# Fitting a minibinder to a bacterial four helix bundle

The surface covered on this target, a bacterial four helix bundle protein, includes the start of the chain with its exposed backbone, a neighbouring hydrophobic patch, and a stretch of the last helix where isoleucines lie among lysines and asparagines.

Target sequence: MGVQEKAKAFGIQTAKYYLQLKEKKYFDIASQFFRSGTSIGANLAEAQRAPSKKDFIHKLTLALKEAEETRYWLDILQEGFGEEVEDLRASCEELIKILVIIIKNTKKNISP

The starting minibinder, 85 residues long: SMSDAEEVKALYKSMKKLAKEIEDLMRKGADPKRILELKKEASPKLEKVIAIYGKRFDDDEFIDETSDVDGYFLFFLEALLSIPV

Co-folded model of the target and the binder:
Amino acid sequence: MGVQEKAKAFGIQTAKYYLQLKEKKYFDIASQFFRSGTSIGANLAEAQRAPSKKDFIHKLTLALKEAEETRYWLDILQEGFGEEVEDLRASCEELIKILVIIIKNTKKNISP
Amino acid sequence: SMSDAEEVKALYKSMKKLAKEIEDLMRKGADPKRILELKKEASPKLEKVIAIYGKRFDDDEFIDETSDVDGYFLFFLEALLSIPV
Repeated sequence: MGVQEKAKAFGIQTAKYYLQLKEKKYFDIASQFFRSGTSIGANLAEAQRAPSKKDFIHKLTLALKEAEETRYWLDILQEGFGEEVEDLRASCEELIKILVIIIKNTKKNISP
Repeated sequence: SMSDAEEVKALYKSMKKLAKEIEDLMRKGADPKRILELKKEASPKLEKVIAIYGKRFDDDEFIDETSDVDGYFLFFLEALLSIPV
């Protein structure tokens, strides 16, 4: 599965877990987690229509920032709320790693 | 037995060739069965390259060895493979 499909799948899992957090009345952190977790794939979808490699890198960098924020919320949910988020956190970490590489290798291939 | 860097480079070359053939056939409105065969060949190669990079993402020597692999191409190949036949 490529990075876009992985980010979409992660966004779906984020949305499903968001509903569970609302049932537990963890409204504020649920909202933050939902926004950042679903923004990863949204930024990658925008990258498909980027007018240049520089704009593409910018969109992927935004996706990476959202993934890093999502990892932070998952760490808080695990450490502060005792939530069992190991699978979600591993998926988020995988996205971070892949995005870092795609950005690095794209930057290396901009220079003529 | 190939190193990860040699394997990634070989997979990348193969995927570029497959992507060009898929794009040419789609442009011509050609045999959807052949397009599907090429997509079925390309998909596991893309998955393998992504998996290797996920494993080796912090290995600076590996990243430098594979610097000719364009992340932009990998991203848009995934999009190409997702278009219905």

All structures and outcomes here were computed from models of the interface, not measured. Each mutant was made from, and compared with, the best design so far, called the working design.

## 1. F to H at position 75

F75, in binder helix 4, nestled among the target's V3, Q4, L44, A47, Q48 and F56. With histidine, predicted affinity was lower. H75 added hydrogen bonds to target Q4 and L44 but lost V3, suggesting that polar bonds could not replace a greasy ring here.

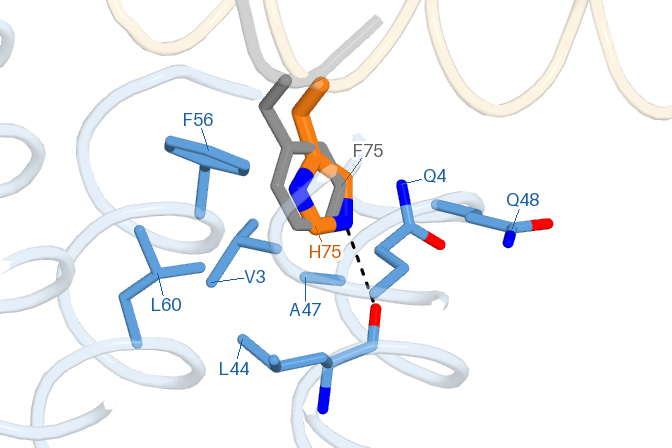
F to H at position 75 near target Q4, L44 and F56, with the old side chain gray, the new one orange and target residues blue. Dashes in these pictures mark polar contacts in a single prediction; some don't hold up in repeat predictions, and the text doesn't count them.

## 2. F to W at position 75

The same phenylalanine, resting against target L44, A47 and F56, became tryptophan. This mutant scored below the working design. W75 reached target L60 and hydrogen bonded to Q48 but left A47, so the larger ring probably fitted the patch less neatly.

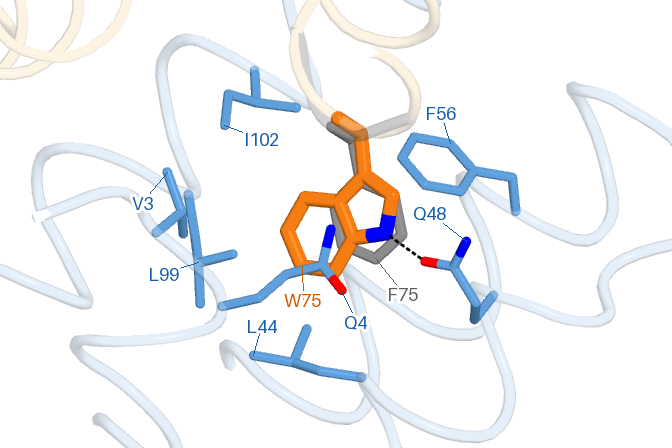
F to W at position 75, with target L44, Q48 and F56.

## 3. E to Q at position 78

E78, also in binder helix 4, hydrogen bonded to the backbone of target V3, Q4 and E5. Computed binding went down sharply with glutamine. Of those bonds, Q78 kept only the one to V3. A helix's first turn exposes backbone NH groups, which likely suit a carboxylate better than a neutral amide.

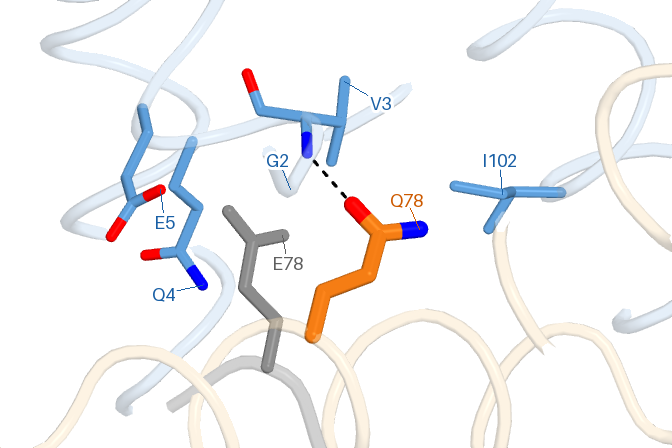
E to Q at position 78, beside target V3, Q4 and E5.

## 4. I to L at position 50, E to I at position 78

I50, in binder helix 2, leaned on target I98, while E78 held the backbone of target V3 through E5. The modelled interaction got much weaker. L50 found no steady partner, and I78 touched only target G2. Isoleucine's side chain cannot hydrogen bond, a plausible cause, though the changes were not separated.

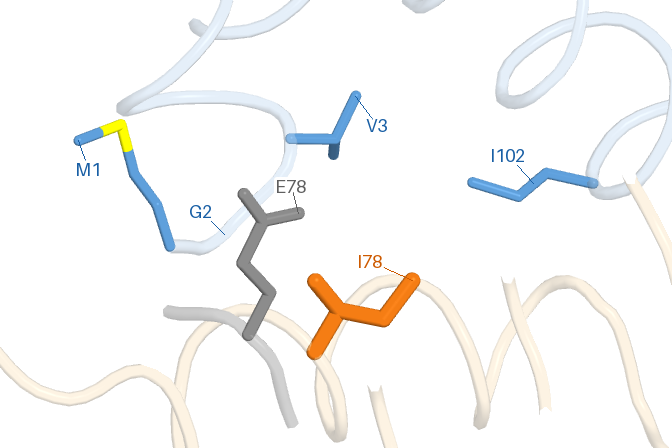
E to I at position 78 near target G2 and V3, with the old binder laid onto the new pose.

## 5. I to K at position 50

Lysine replaced the isoleucine lying against target I98. The mutant was predicted to bind far worse. It could not be placed reliably on the target, perhaps because burying a charge against a hydrophobic side chain is costly.

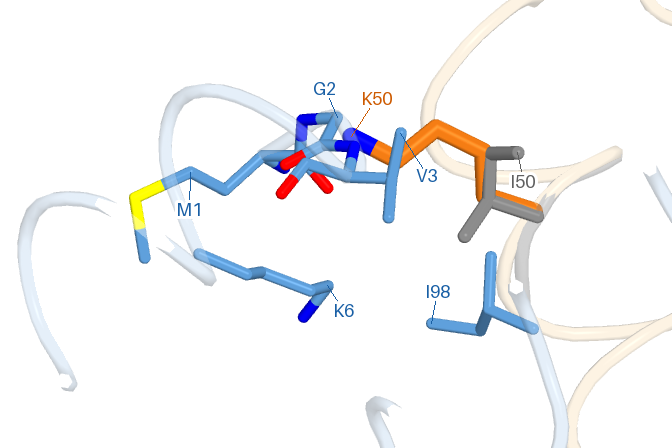
I to K at position 50, overlaid on the earlier pose near target K6 and I98.

## 6. Y to E at position 72

In binder helix 4, Y72 lay against target K53 and F56 and made a backbone hydrogen bond to T106. Computed binding went down. E72 kept these partners and even added a salt bridge to target K53, which apparently did not make up for the missing aromatic surface.

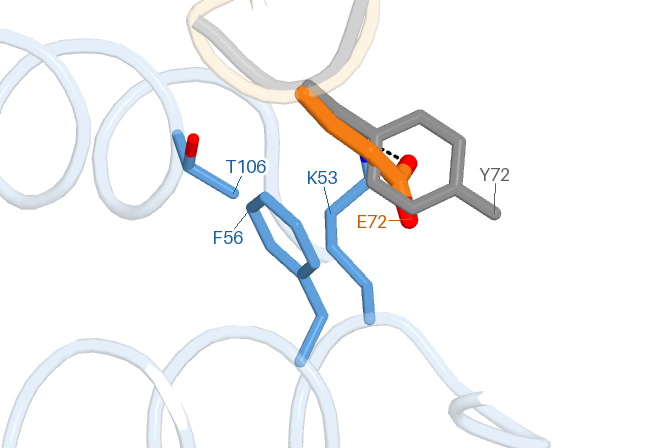
Y to E at position 72, with target K53, F56 and T106.

## 7. D to K at position 70

D70, in a binder loop, formed a salt bridge with target K53 and touched N109. Predicted affinity was far lower after the charge reversal. No dependable bound arrangement emerged, and repulsion between the two lysines is a likely reason.

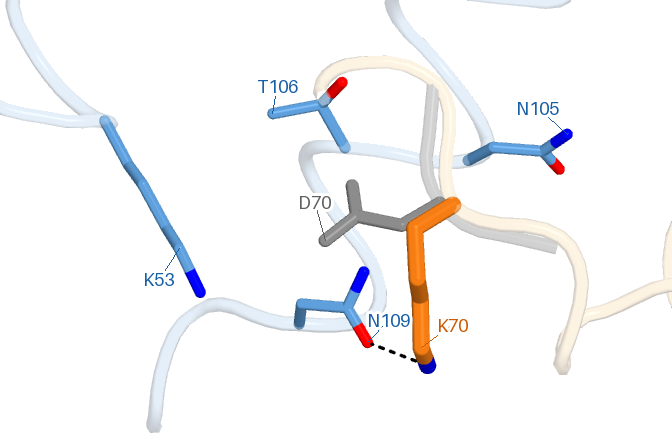
D to K at position 70, near target K53 and N109.

## 8. I to W at position 63, D to L at position 70

I63, in binder helix 3, only grazed target K104, N105 and K108, while D70 paired with target K53. The mutant scored far below the working design, and its position on the target was uncertain. The removed acid, the added bulk or both could have been responsible.

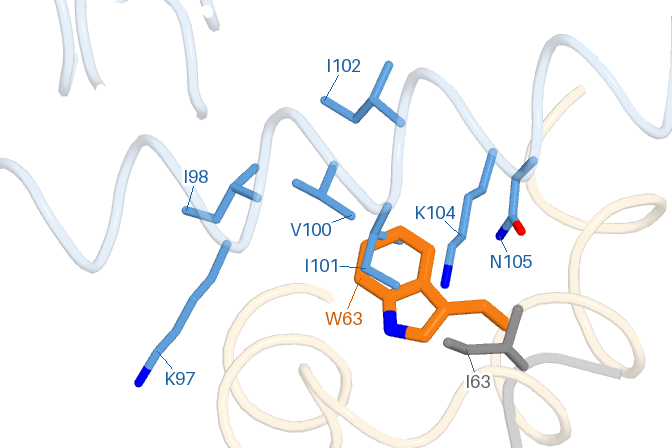
I to W at position 63, overlaid on the earlier pose near target I101, K104 and N105.

## 9. G to A at position 54

G54, in binder helix 2, hardly reached target K97. With alanine the modelled interaction got much stronger, and this mutant became the working design. A54 settled against target I98, and binder Y53 gained contact with target I102. The methyl group probably filled a gap, and may also have steadied the helix.

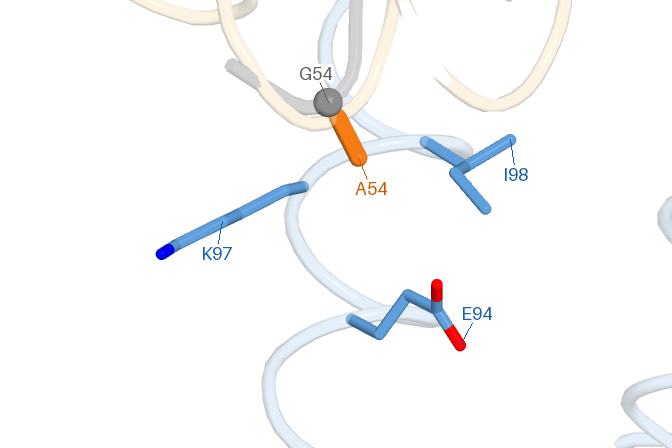
G to A at position 54, with target E94, K97 and I98.

## 10. F to Q at position 57, E to N at position 78

Binder loop residue F57 rested on target K97, and E78 bonded to the backbone of target V3 through E5. Computed binding dropped steeply. Q57 made a backbone hydrogen bond to target K104, while N78 bonded to target G2, V3 and Q4. Losing the charge at 78 may have mattered, but neither change was tested alone.

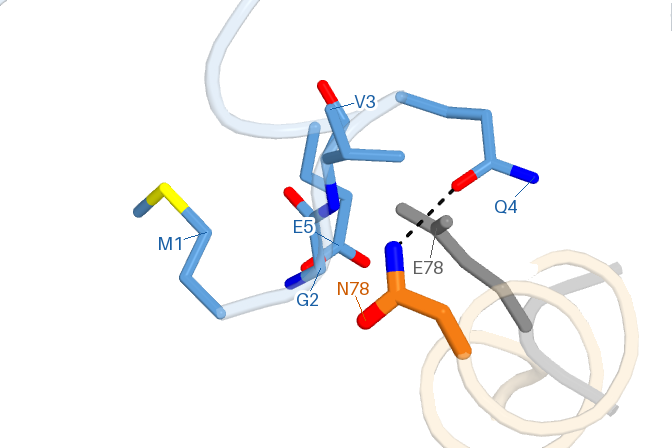
E to N at position 78, beside target G2, V3 and Q4.

## 11. F to A at position 57

Here F57, lying against target K97, was trimmed to alanine. Predicted affinity was higher, and the change was carried forward. A57 still touched K97, binder A54 reached target E94, and binder Y72 regained its backbone bond to target T106. Removing the ring may have let the binder settle differently, although other contacts were lost.

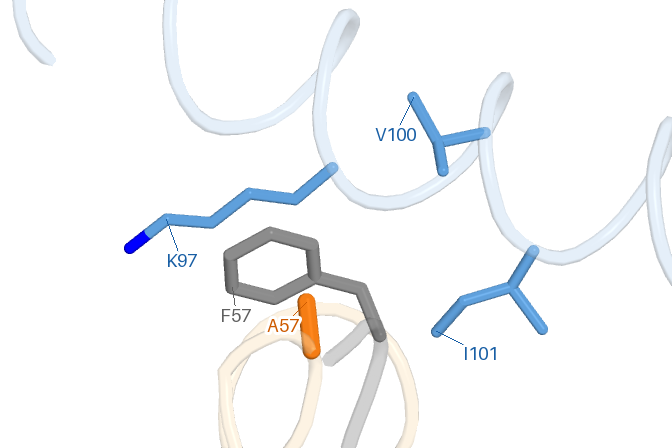
F to A at position 57, with target K97 and I101.

## 12. F to Y at position 76

F76, in binder helix 4, covered target Q48 and F56. The tyrosine mutant was predicted to bind worse. Y76 merely brushed Q48, suggesting that the ring could not keep its place with a hydroxyl attached.

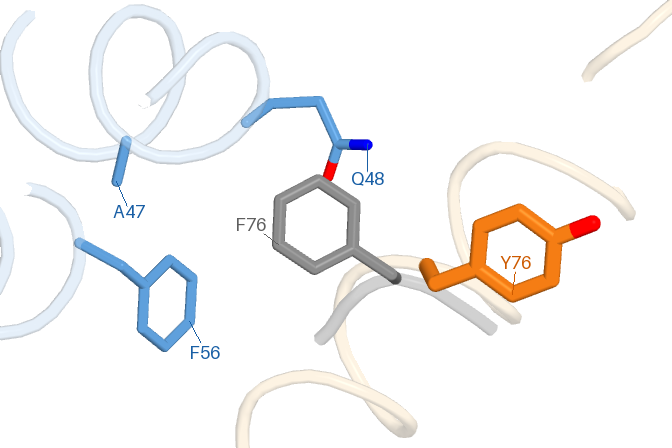
F to Y at position 76, near target Q48 and F56.

## 13. S to T at position 3, I to L at position 50

S3, near the binder's N terminus, had no stable target contact, while I50 now touched target K6 and I98. Computed binding went up, and both changes joined the working design. T3 stayed off the interface, and L50 spanned target G2, V3, K6 and I98. That broader packing is a plausible explanation, though neither change was isolated, and leucine had found no such fit in mutant 4.

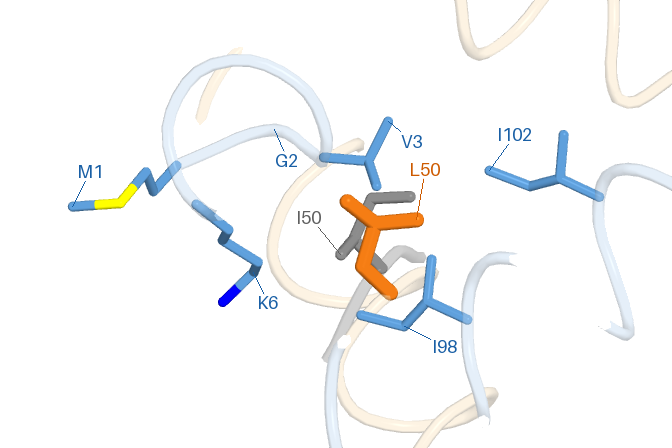
I to L at position 50, among target G2, V3, K6 and I98.

## 14. E to H at position 78

Histidine took the place of the glutamate bonded to the backbone of target V3, Q4 and E5. The modelled interaction got far weaker. H78 lay against target G2, Q4 and E5 without those bonds, so simply occupying the site seemed insufficient.

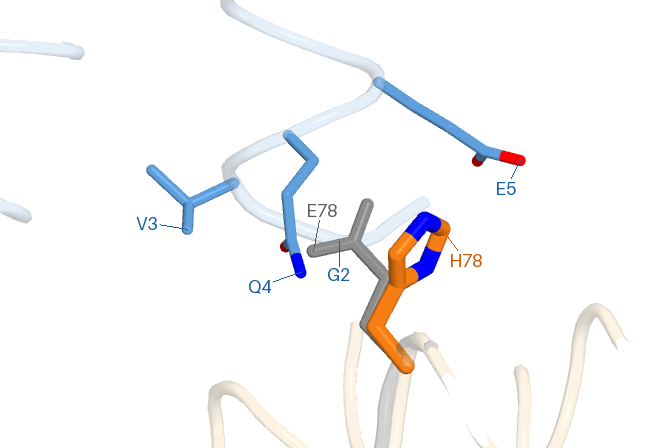
E to H at position 78, beside target G2, Q4 and E5.

## 15. E to D at position 78

Aspartate shortened the acid that reached target V3 through E5. It scored below the working design. D78 held the backbone of target V3 and Q4 but not E5, which suggests that reach mattered along with charge.

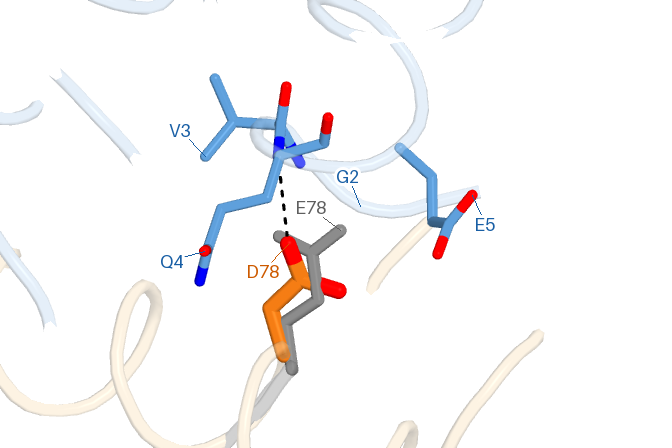
E to D at position 78, with target V3, Q4 and E5.

## 16. Y to L at position 53, D to A at position 70

Y53, in binder helix 2, sat on target I101, and binder D70 paired with target K53. Predicted affinity was much lower. L53 still met I101, whereas A70 had no salt bridge and only skimmed target N109. The lost charge pair would fit the other results at 70, but the lost ring may have contributed.

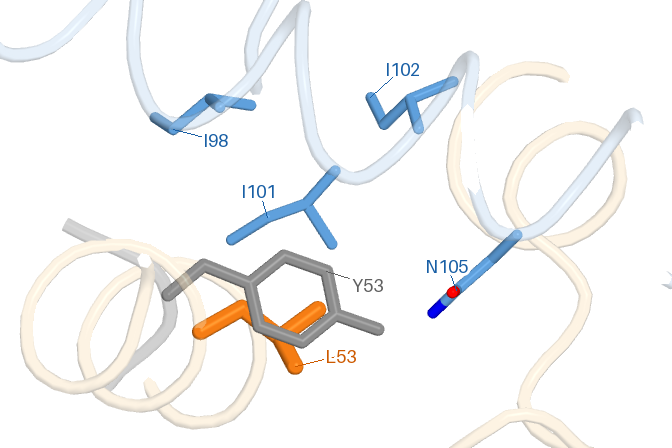
Y to L at position 53, near target I101 and N105.

## 17. E to P at position 78

E78, with its bonds to the backbone of target V3 through E5, became proline. This mutant was predicted to bind worse. P78 scarcely reached target G2, and the missing bonds probably account for the decline. The contacts do not explain why proline cost less than histidine.

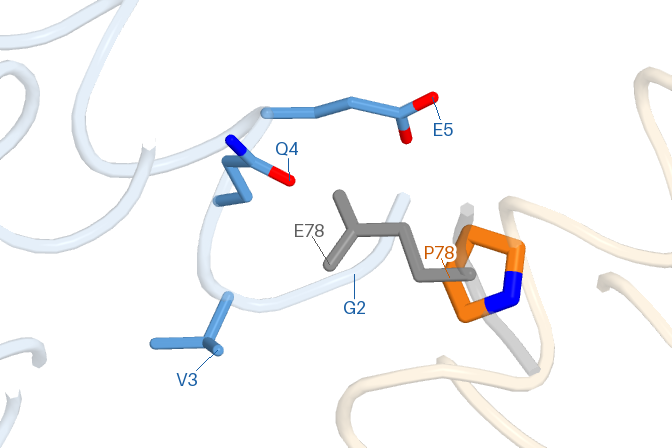
E to P at position 78, beside target G2, V3 and Q4.

## 18. E to D at position 47

E47, in binder helix 2, hydrogen bonded to the backbone of target M1. Computed binding was essentially unchanged, and the working design kept glutamate. D47 also bonded to that backbone, so either acid appeared able to reach it.

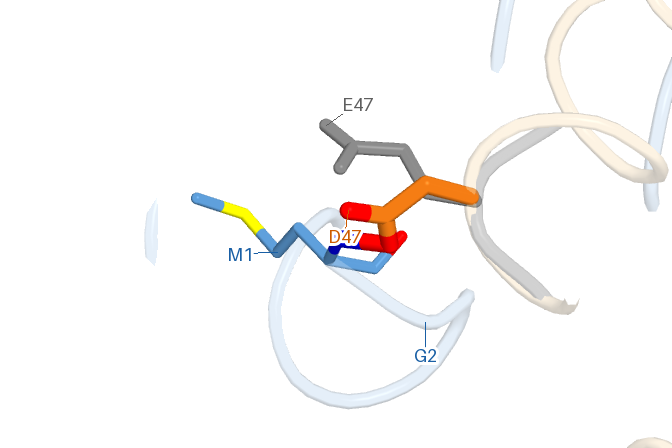
E to D at position 47, with target M1 and G2.

## 19. L to T at position 50, Y to L at position 72

Binder L50 touched target G2, V3, K6 and I98, while Y72 lay on target K53 and F56. The mutant scored far below the working design. T50 lost G2 and V3, and L72 kept its packing partners but not the backbone bond to target T106. Smaller side chains at either site may have loosened the fit.

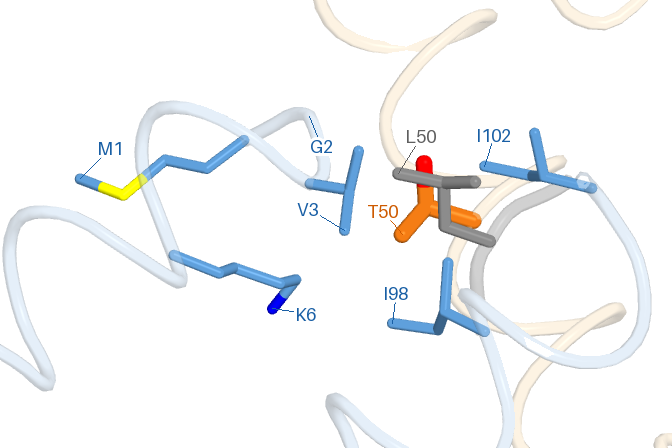
L to T at position 50, among target V3, K6 and I98.

## What this target wants

The best design was mutant 13, predicted to bind far better than the start and modelled with a confident interface. It carried S to T at position 3, I to L at position 50, G to A at position 54 and F to A at position 57.

Its sequence: SMTDAEEVKALYKSMKKLAKEIEDLMRKGADPKRILELKKEASPKLEKVLAIYAKRADDDEFIDETSDVDGYFLFFLEALLSIPV

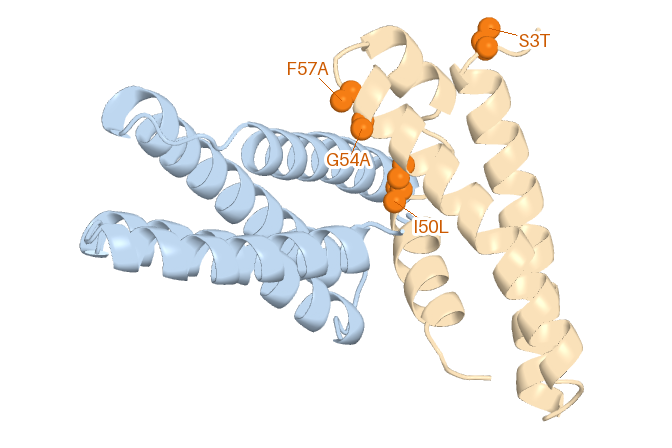
The final complex, with the target pale blue, the binder pale orange and side chains that differ from the start as orange spheres.

The predictions favor a binder with two well placed acids: glutamate at 78, capping the target's first helix, and aspartate at 70, pairing with target K53. Around target F56 they favor aromatic rings, with tyrosine at binder position 72 and phenylalanine at 75 and 76. Near target K97 and I98 they favor an aliphatic side chain such as leucine at 50 and small alanines at 54 and 57. Binder Y53 covers target I101, and either acid serves at binder position 47.

The models argue against lysine at 50 or 70, giving up the glutamate at 78, and larger or more polar rings at 75 and 76. They also discourage trading a well fitted aromatic residue for an extra hydrogen bond or salt bridge.